# A helical minibinder against a tetracycline repressor-like protein

An arginine stands out near the end of a target helix, offering a positive charge beside a surface rich in alanine, valine and leucine. It belongs to the Tetracyclin repressor-like C-terminal domain-containing protein of *Cellulomonas uda*, which a 92-residue minibinder meets with its first and third helices. All structures and binding effects described here come from modelling and are not experimental results.

Target sequence: MTRARLDVASVTAWWRVFLTKPGHVDQLDAIGGPRRAHRLADQIRVVAVNAEGPTAATQLRAAGEALLVSAWLRATRRGAPGGAPTPPVGFDVAVTALAGLYLIDEAFRLIAEGSTRDTS

Starting binder: KNKKKRKAMKEVLKEMKKQLKDMKEHAKKDKELQKEISIAENQVDQAEDELKKIEKGGDDDDDDINLLLKIGNKLIFKVWSLLKKVIKKIFQ

Computed backbone of the complex, before any changes:
């Protein structure tokens, strides 16, 4: 196989593909997935960001990656061994992953804003 | 304000418990990692107990809430570190 190692980047990429498939988008929408994911992401941001800690972007990325990895572990514990999650994954697990992506995307926006302001 | 912070902390602790449970199921063969996960579980339980004391006391002292949030922040990074270790073990 071309991939010899499971890592956070691979998990993130897999979730981005999974969450953007039209049928999966419709199923997420049916259970209020985006609203639920925004709520979870907001709650995690409140705890994850600490003025005394690393940059907000670093903290949000770490928290988002934790959600994505945890969702992957949850999805695969009863699916195919060593492989990608198999249907039916329960879309509550997908909500967790979507929240993770929201936090990672916010982290990258903060990095972009800082770079733009500094370099202008 | 403090009510929003308490709700957020409560939900984050709930999510961390799920994450630690998932890790234990995937790391059954690694005694050292199982011990680290159990330590983190105990720390999450302690943070929950502290949150319950604050809720029952009705005292929304900013210092108490902020200390709890600092504990929660450190736990997030600990759980994240453990998740990275578990992923490596699954693949190897």
């Amino acid at each position: 196989m071309t991939r010899a190692r499971l890592d956070v980047a691979s998990v993130t990429a897999w979730w981005r593909v999974f969450l953007t498939k039209p049928g999966h988008v419709d199923q997420l929408d049916a259970i209020g997935g985006p609203r639920r994911a925004h709520r979870l992401a907001d709650q995690i941001r409140v705890v994850a960001v600490n003025a005394e800690g690393p940059t907000a972007a670093t903290q949000l990325r770490a928290a988002g990656e934790a959600l994505l990895v945890s969702a992957w572990l949850r999805a695969t514990r009863r699916g195919a061994p060593g492989g990608a999650p198999t249907p039916p994954v329960g879309f509550d697990v997908a909500v967790t992953a979507l929240a993770g992506l929201y936090l990672i995307d916010e982290a990258f926006r903060l990095i972009a804003e800082g770079s733009t302001r500094d370099t202008s | 304000k403090n009510k929003k912070k308490r709700k957020a902390m409560k939900e984050v602790l709930k999510e961390m418990k799920k994450q630690l449970k998932d890790m234990k199921e995937h790391a059954k063969k690694d005694k050292e990692l199982q011990k680290e996960i159990s330590i983190a579980e105990n720390q999450v339980d302690q943070a929950e107990d502290e949150l319950k004391k604050i809720e029952k006391g009705g005292d929304d002292d900013d210092d108490d809430i902020n200390l709890l949030l600092k504990i929660g922040n450190k736990l997030i990074f600990k759980v994240w570190s453990l998740l990275k270790k578990v992923i490596k073990k699954i693949f190897q």

That arginine, target R74, forms salt bridges with E15 and D22 on binder helix 1, which also crosses target Q43, V47 and S70. Binder helix 3 runs from target E52 past Q59, A62 and V69 to L6. Each round applies one or more binder mutations to the running best, which at first is the starting design.

## Round 1: F77H

F77H leaves computed binding about the same and is not kept. On helix 3, the phenylalanine rests against target Q59 and A62, whereas the smaller, more polar histidine only grazes target A48. Binder W80 also loses its hydrogen bond to target E65, apparently at little cost.

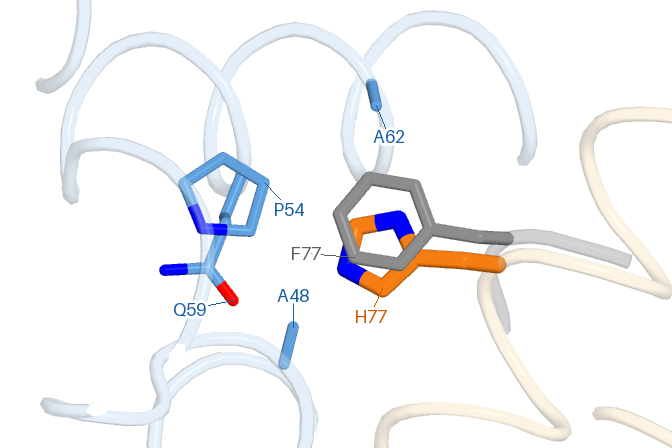
F77H beside target A48, P54, Q59 and A62, with the old side chain gray, the new one orange and target residues blue. In every panel, a dashed line is a polar contact in that particular model; some don't hold up in repeat predictions, and the text doesn't count them.

## Round 2: K18Y/Q19E/H26N

With K18Y/Q19E/H26N, all on helix 1, computed binding goes down, and the set is dropped. Tyrosine gives up most of the lysine's contact with target R74, while glutamate stays against target S70. Asparagine loses the histidine's hydrogen bonds to target T76 and the L73 backbone. Any of the three mutations could be responsible.

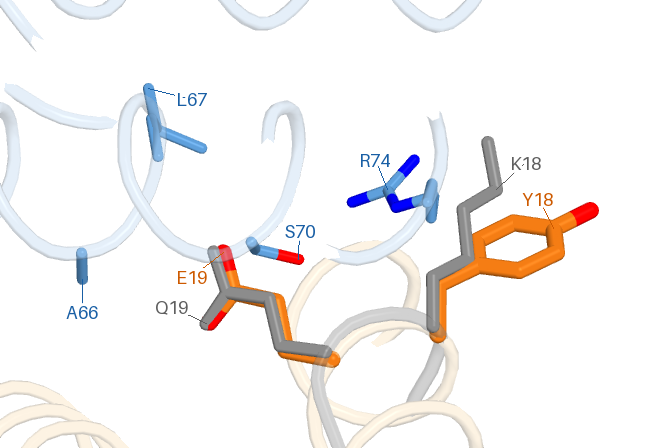
Q19E and K18Y with target A66, L67, S70 and R74.

## Round 3: A8V/E15N/K70E

A8V/E15N/K70E sends computed binding sharply down and is discarded. Salt bridges disappear from both helices: binder E15 to target R74, and binder K70 to target E52, where like charges now lie near each other. Valine keeps alanine's contacts with target Q43 and V46, but binder D22 loses its hydrogen bond to target S70. Lost polar pairing and added bulk at position 8 are both plausible causes.

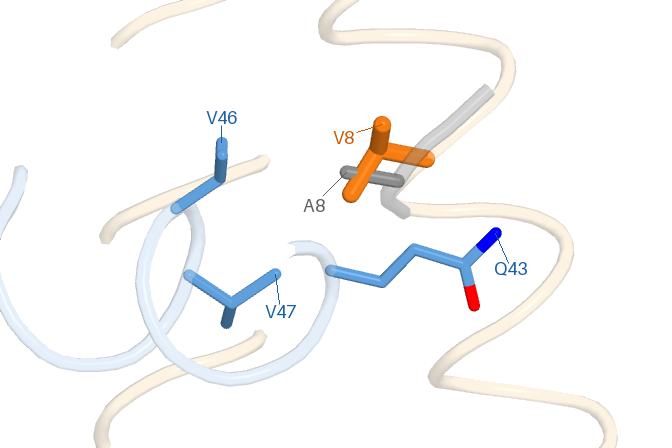
A8V with target Q43, V46 and V47.

## Round 4: A8H/E15L/L83W

After A8H/E15L/L83W, computed binding goes far down, so the running best stands. Histidine still meets target Q43 and V46. Leucine lies against target I44 and L67 but cannot pair with R74, and on helix 3 tryptophan spreads from target A66 and V69 to S70 and L73. Binder D22 again loses its bond to target S70. The wider nonpolar contact evidently fails to make up for what is disturbed.

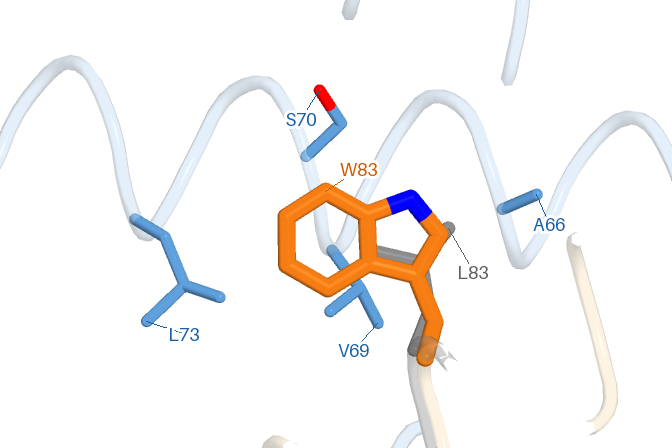
L83W with target A66, V69, S70 and L73.

## Round 5: A8L/M9D/K70I

A8L/M9D/K70I takes computed binding steeply down and is rejected. The complex cannot be modelled reliably, leaving only the old contacts as a guide. They suggest several liabilities: more bulk against target Q43 and V46, a charge where methionine covered target V47, and no lysine to pair with target E52.

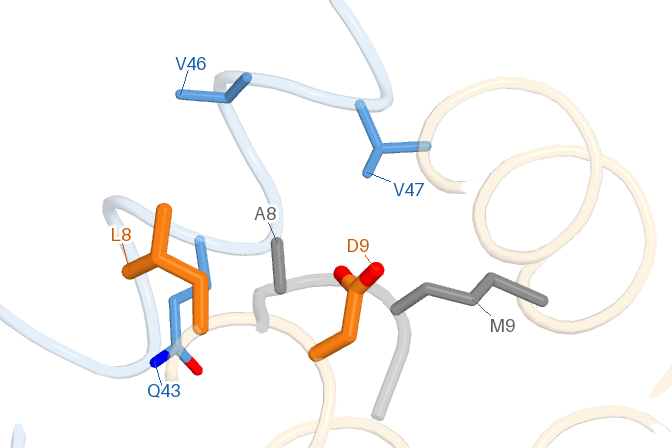
A8L and M9D with target Q43, V46 and V47.

## Round 6: M23Y

With M23Y, computed binding holds steady, and the mutation is not retained. The ring turns a glancing contact between helix 1 and target L73 into a fuller one. Elsewhere, binder N73 loses its hydrogen bond to the target A48 backbone and its contact with N50, so gains and losses may cancel.

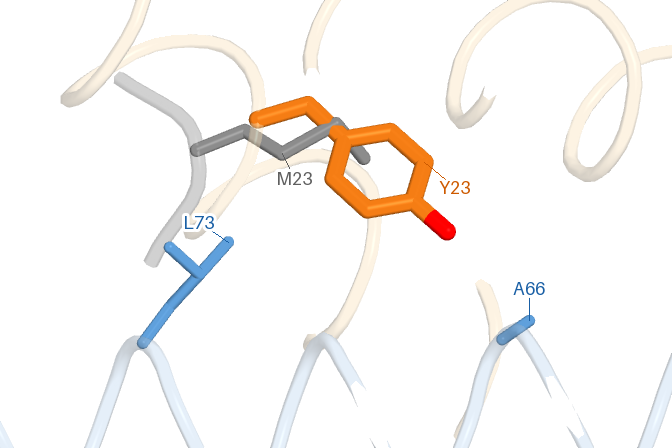
M23Y with target A66 and L73.

## Round 7: Q19D/N73V/W80F

Q19D/N73V/W80F drives computed binding far down and is set aside. Aspartate gains a hydrogen bond to target S70 and a salt bridge to R74, while binder D22 loses its own bond to that serine. On helix 3, valine cannot reproduce asparagine's hydrogen bonds to target Q59 and the A48 backbone. Phenylalanine touches target V8, E65 and A66 without tryptophan's bond to E65. Losing the polar anchor at binder position 73 is a reasonable suspect, though it is not isolated.

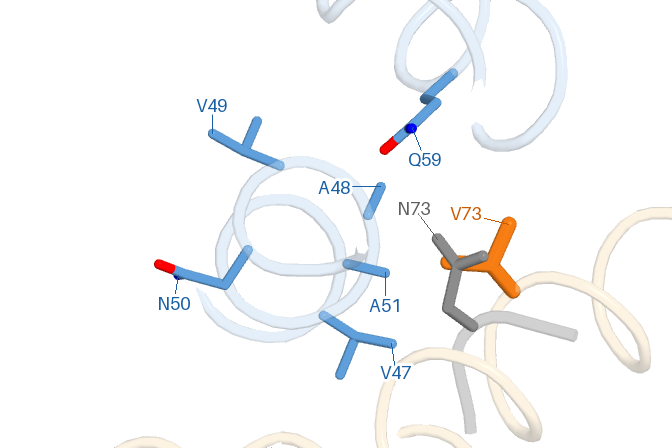
N73V with target V47, A48, N50, A51 and Q59.

## Round 8: M9L/K18N/L83N

For M9L/K18N/L83N, computed binding goes down, and nothing is carried forward. Leucine preserves the contact with target V47, but binder N18 hardly reaches target R74. Binder N83 donates a hydrogen bond to the target A66 backbone while sitting against V69. Removing water from an amide in this nonpolar setting may cost more than the bond returns.

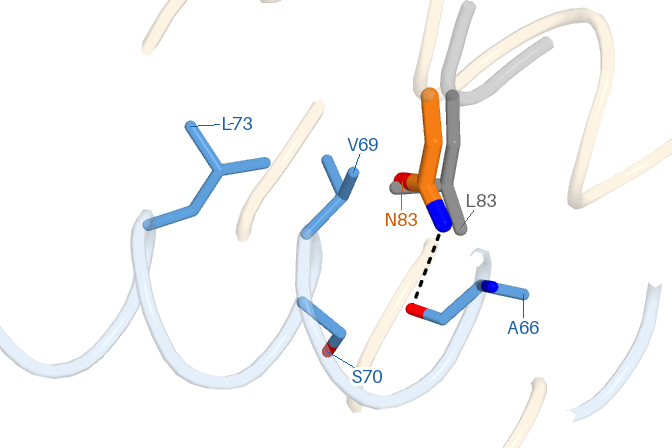
L83N with target A66, V69, S70 and L73.

## Round 9: E11Y/F77Y/I90V

E11Y/F77Y/I90V makes no appreciable difference to computed binding, and the running best remains. Binder Y11 adds target L40 to the existing Q43 contact. Binder Y77 leaves target Q59 and A62 to hydrogen-bond with the A48 backbone, while V90 loses an already faint contact with target L73. The new contacts bring no evident net benefit.

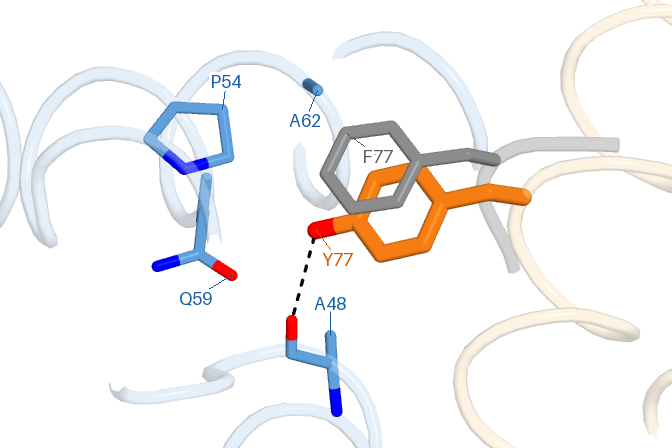
F77Y with target A48, P54, Q59 and A62.

## Round 10: V12A/I90Q/F91L

Under V12A/I90Q/F91L, computed binding stays level, and the set is not adopted. Alanine keeps target V47 but releases I44, leucine keeps target R5 and L6 but releases A4, and glutamine only skims the surface. The salt bridge from binder E15 to target R74 also vanishes, which suggests that its loss alone does not explain rounds 3 and 4.

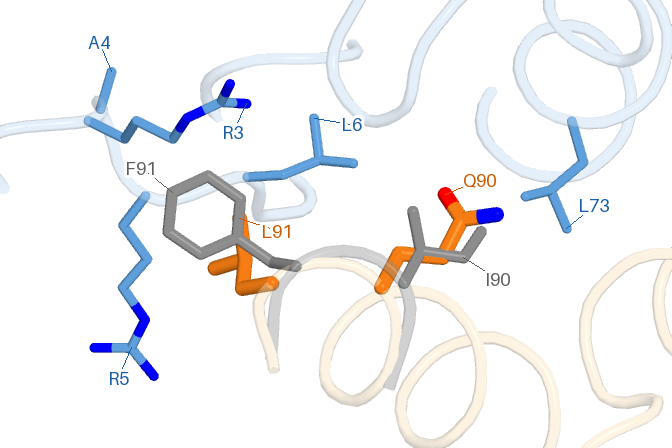
F91L and I90Q with target R3, A4, R5, L6 and L73.

## Round 11: I87V

I87V has little effect on computed binding, so isoleucine stays. Late in helix 3, it lies against target L6, D7 and V69. Valine, one carbon smaller, merely brushes L6 and V69, implying that a close fit here is dispensable.

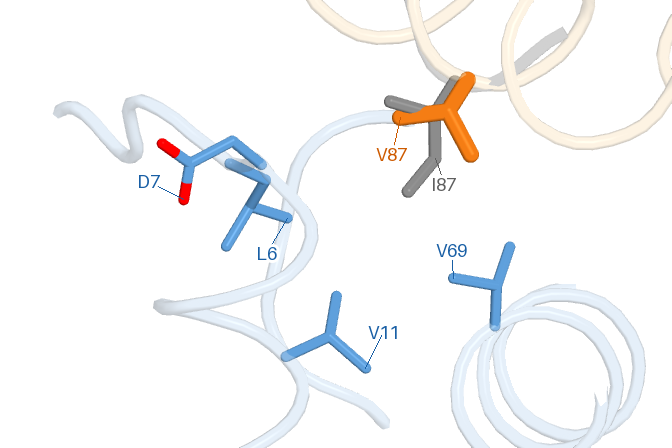
I87V with target L6, D7, V11 and V69.

## Round 12: E25R

The charge reversal E25R leaves computed binding essentially unchanged and is not kept. The helix 1 glutamate is only marginally in touch with target R77, and arginine finds no lasting partner. The position seems too peripheral for its charge to matter.

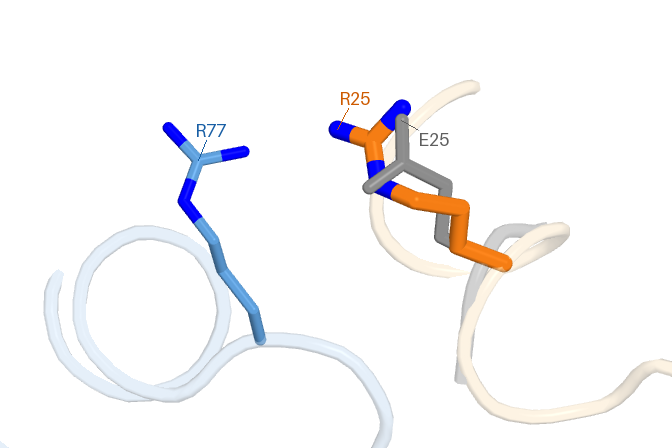
E25R with target R77.

## Round 13: A8S

With A8S, computed binding stays where it was, and alanine is retained. Serine sits against the same target residues, Q43 and V46. Valine, histidine and leucine at this helix 1 position each accompanied a large decline, so small size may matter more than polarity, although none of those three was tried alone.

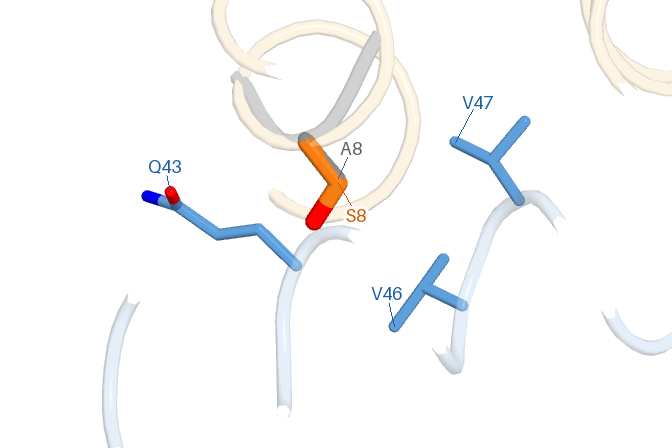
A8S with target Q43, V46 and V47.

## Round 14: Q19K/N73W/F91M

Q19K/N73W/F91M brings computed binding down by a wide margin and is discarded. No dependable bound arrangement emerges, so the new contacts are unknown. Tryptophan may be too large for the place where asparagine bonded to target A48 and Q59, and lysine may be unwelcome near target R74. Methionine is a less likely cause, since leucine was tolerated at binder position 91.

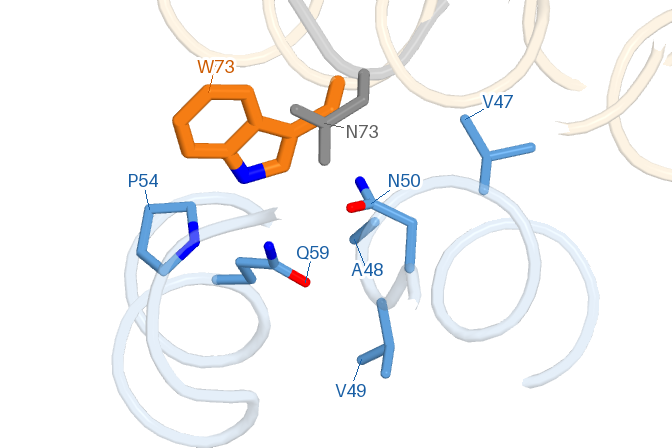
N73W with target V47, A48, N50, P54 and Q59.

## Round 15: W80S

W80S makes computed binding go up, and this design becomes the running best. Tryptophan lay across target A62, E65 and A66, with a hydrogen bond to E65. Serine touches A62 and bonds to its backbone. Meanwhile binder Q19 reaches target A66, and binder N73 shifts its hydrogen bond from the backbone of target A48 to that of V47.

Alanines leave a helix backbone accessible to a short hydroxyl side chain, and removing the large ring may let both binder helices settle more comfortably. The gain belongs to this single mutation, though the mechanism is an inference.

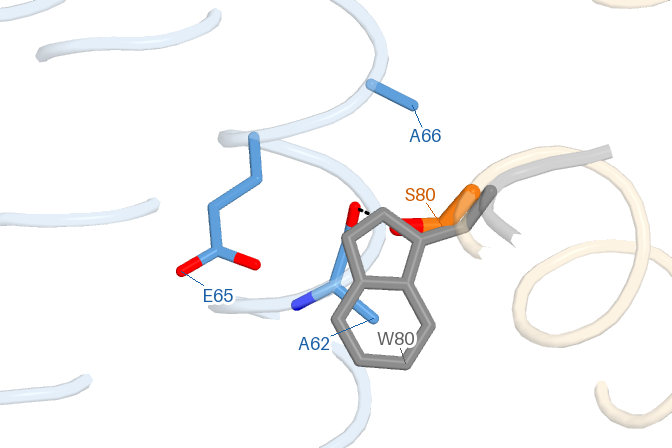
W80S with target A62, E65 and A66.

## Round 16: N66R/G72V/Q92N

When N66R/G72V/Q92N is added to W80S, computed binding goes up again, and all three join the running best. On helix 3, an asparagine that scarcely reached target N50 gives way to an arginine long enough to form a salt bridge with target E52. Binder V72 stays at the fringe of target V47, and terminal N92 lightly brushes target R3 through L6. Binder M9 loses contact with target V47. The new charge pair is the most visible explanation, but valine's greater helix propensity than glycine's could also help, and the effects cannot be separated.

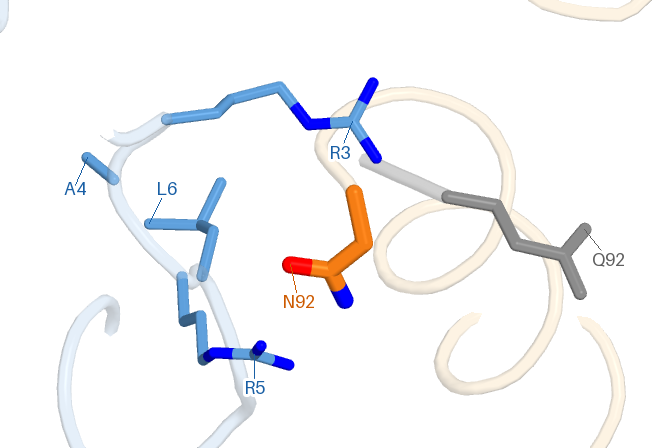
Q92N with target R3, A4, R5 and L6.

## Round 17: K4I/H26A/I87L

K4I/H26A/I87L roughly matches the new running best in computed binding and is not taken up. Isoleucine settles on target V46, and leucine extends from target V69 to L6, D7, V11 and W72. Alanine still touches target L73 but gives up the hydrogen bond to its backbone and the contact with R77. These changes may offset one another, or each may matter little.

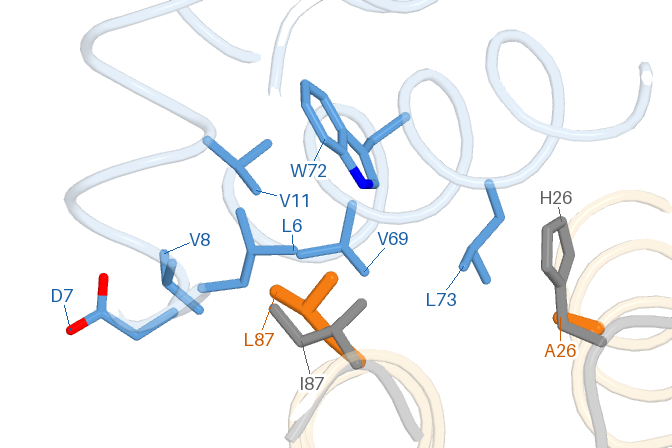
I87L and H26A with target L6, D7, V11, V69, W72 and L73.

## Round 18: K4I

On its own, K4I leaves computed binding flat, and lysine stays. Isoleucine again makes fuller contact with target V46 from the start of helix 1, while binder K28 comes near the like-charged target R78. Extra nonpolar contact at this edge appears to offer little overall.

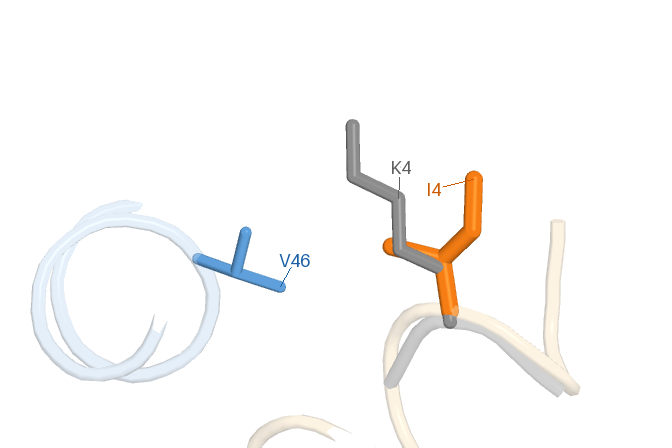
K4I with target V46.

## Round 19: K18R/H26R/L83F

With K18R/H26R/L83F, computed binding is much as before, and the running best is unchanged. Binder R18 has no stable partner, while R26 preserves the bond to the target L73 backbone and adds one to T76. Phenylalanine covers target A66, V69 and S70 as leucine did and also reaches L73. Against these gains, binder F77 loses touch with target A62, and binder K84 no longer rests on target E65.

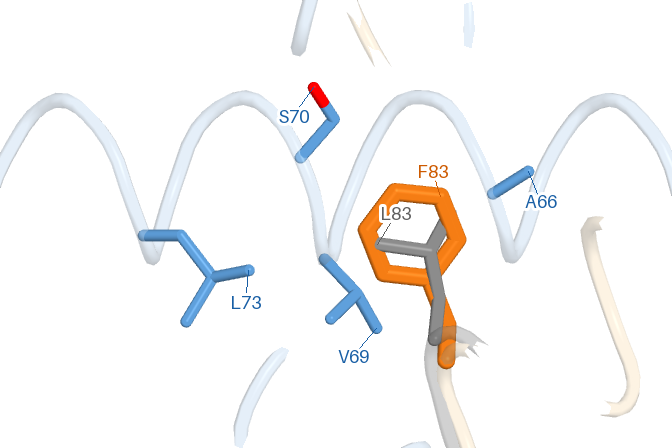
L83F with target A66, V69, S70 and L73.

## What the target asks of a binder

The best design overall comes from round 16. It carries N66R/G72V/W80S/Q92N, has a confidently predicted interface, and exceeds the start in computed binding.

Final binder: KNKKKRKAMKEVLKEMKKQLKDMKEHAKKDKELQKEISIAENQVDQAEDELKKIEKGGDDDDDDIRLLLKIVNKLIFKVSSLLKKVIKKIFN

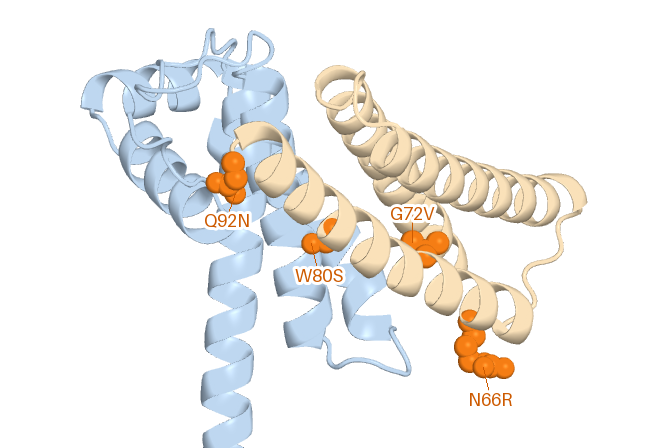
The final complex, with the target pale blue, the binder pale orange and side chains that differ from the start as orange spheres.

On binder helix 3, the predictions favor compact polar side chains where the target backbone is accessible. Serine at position 80, bonded to target A62, is the only mutation that improves computed binding when tried alone. Asparagine at 73 links target Q59 and the V47 backbone, and both sets that replace it with a nonpolar residue fare far worse. Positive charge appears to suit the target's glutamates: binder R66 pairs with E52 and binder K84 with E65, and both sets that remove binder K70 decline sharply. Position 83, over target A66 and V69, accepts leucine or phenylalanine, whereas asparagine and tryptophan appear only in losing combinations.

On binder helix 1, the predictions favor a small residue at position 8 against target Q43 and V46, glutamine at 19 beside target S70, and the acidic E15 and D22 near target R74. The hydrogen bond from binder D22 to target S70 is missing in every large decline that yields a reliable structure. Because most of this evidence comes from combined mutations, these preferences remain inferences.

The models therefore argue against bulk at binder positions 8, 73 and 80, against a charge at 19, and against stripping the charges that face target E52 and R74. Added contact at binder positions 4, 11, 23 and 87 brings no clear predicted gain. What they favor is a close central fit, made with short hydrogen-bonding side chains and flanked by complementary charges.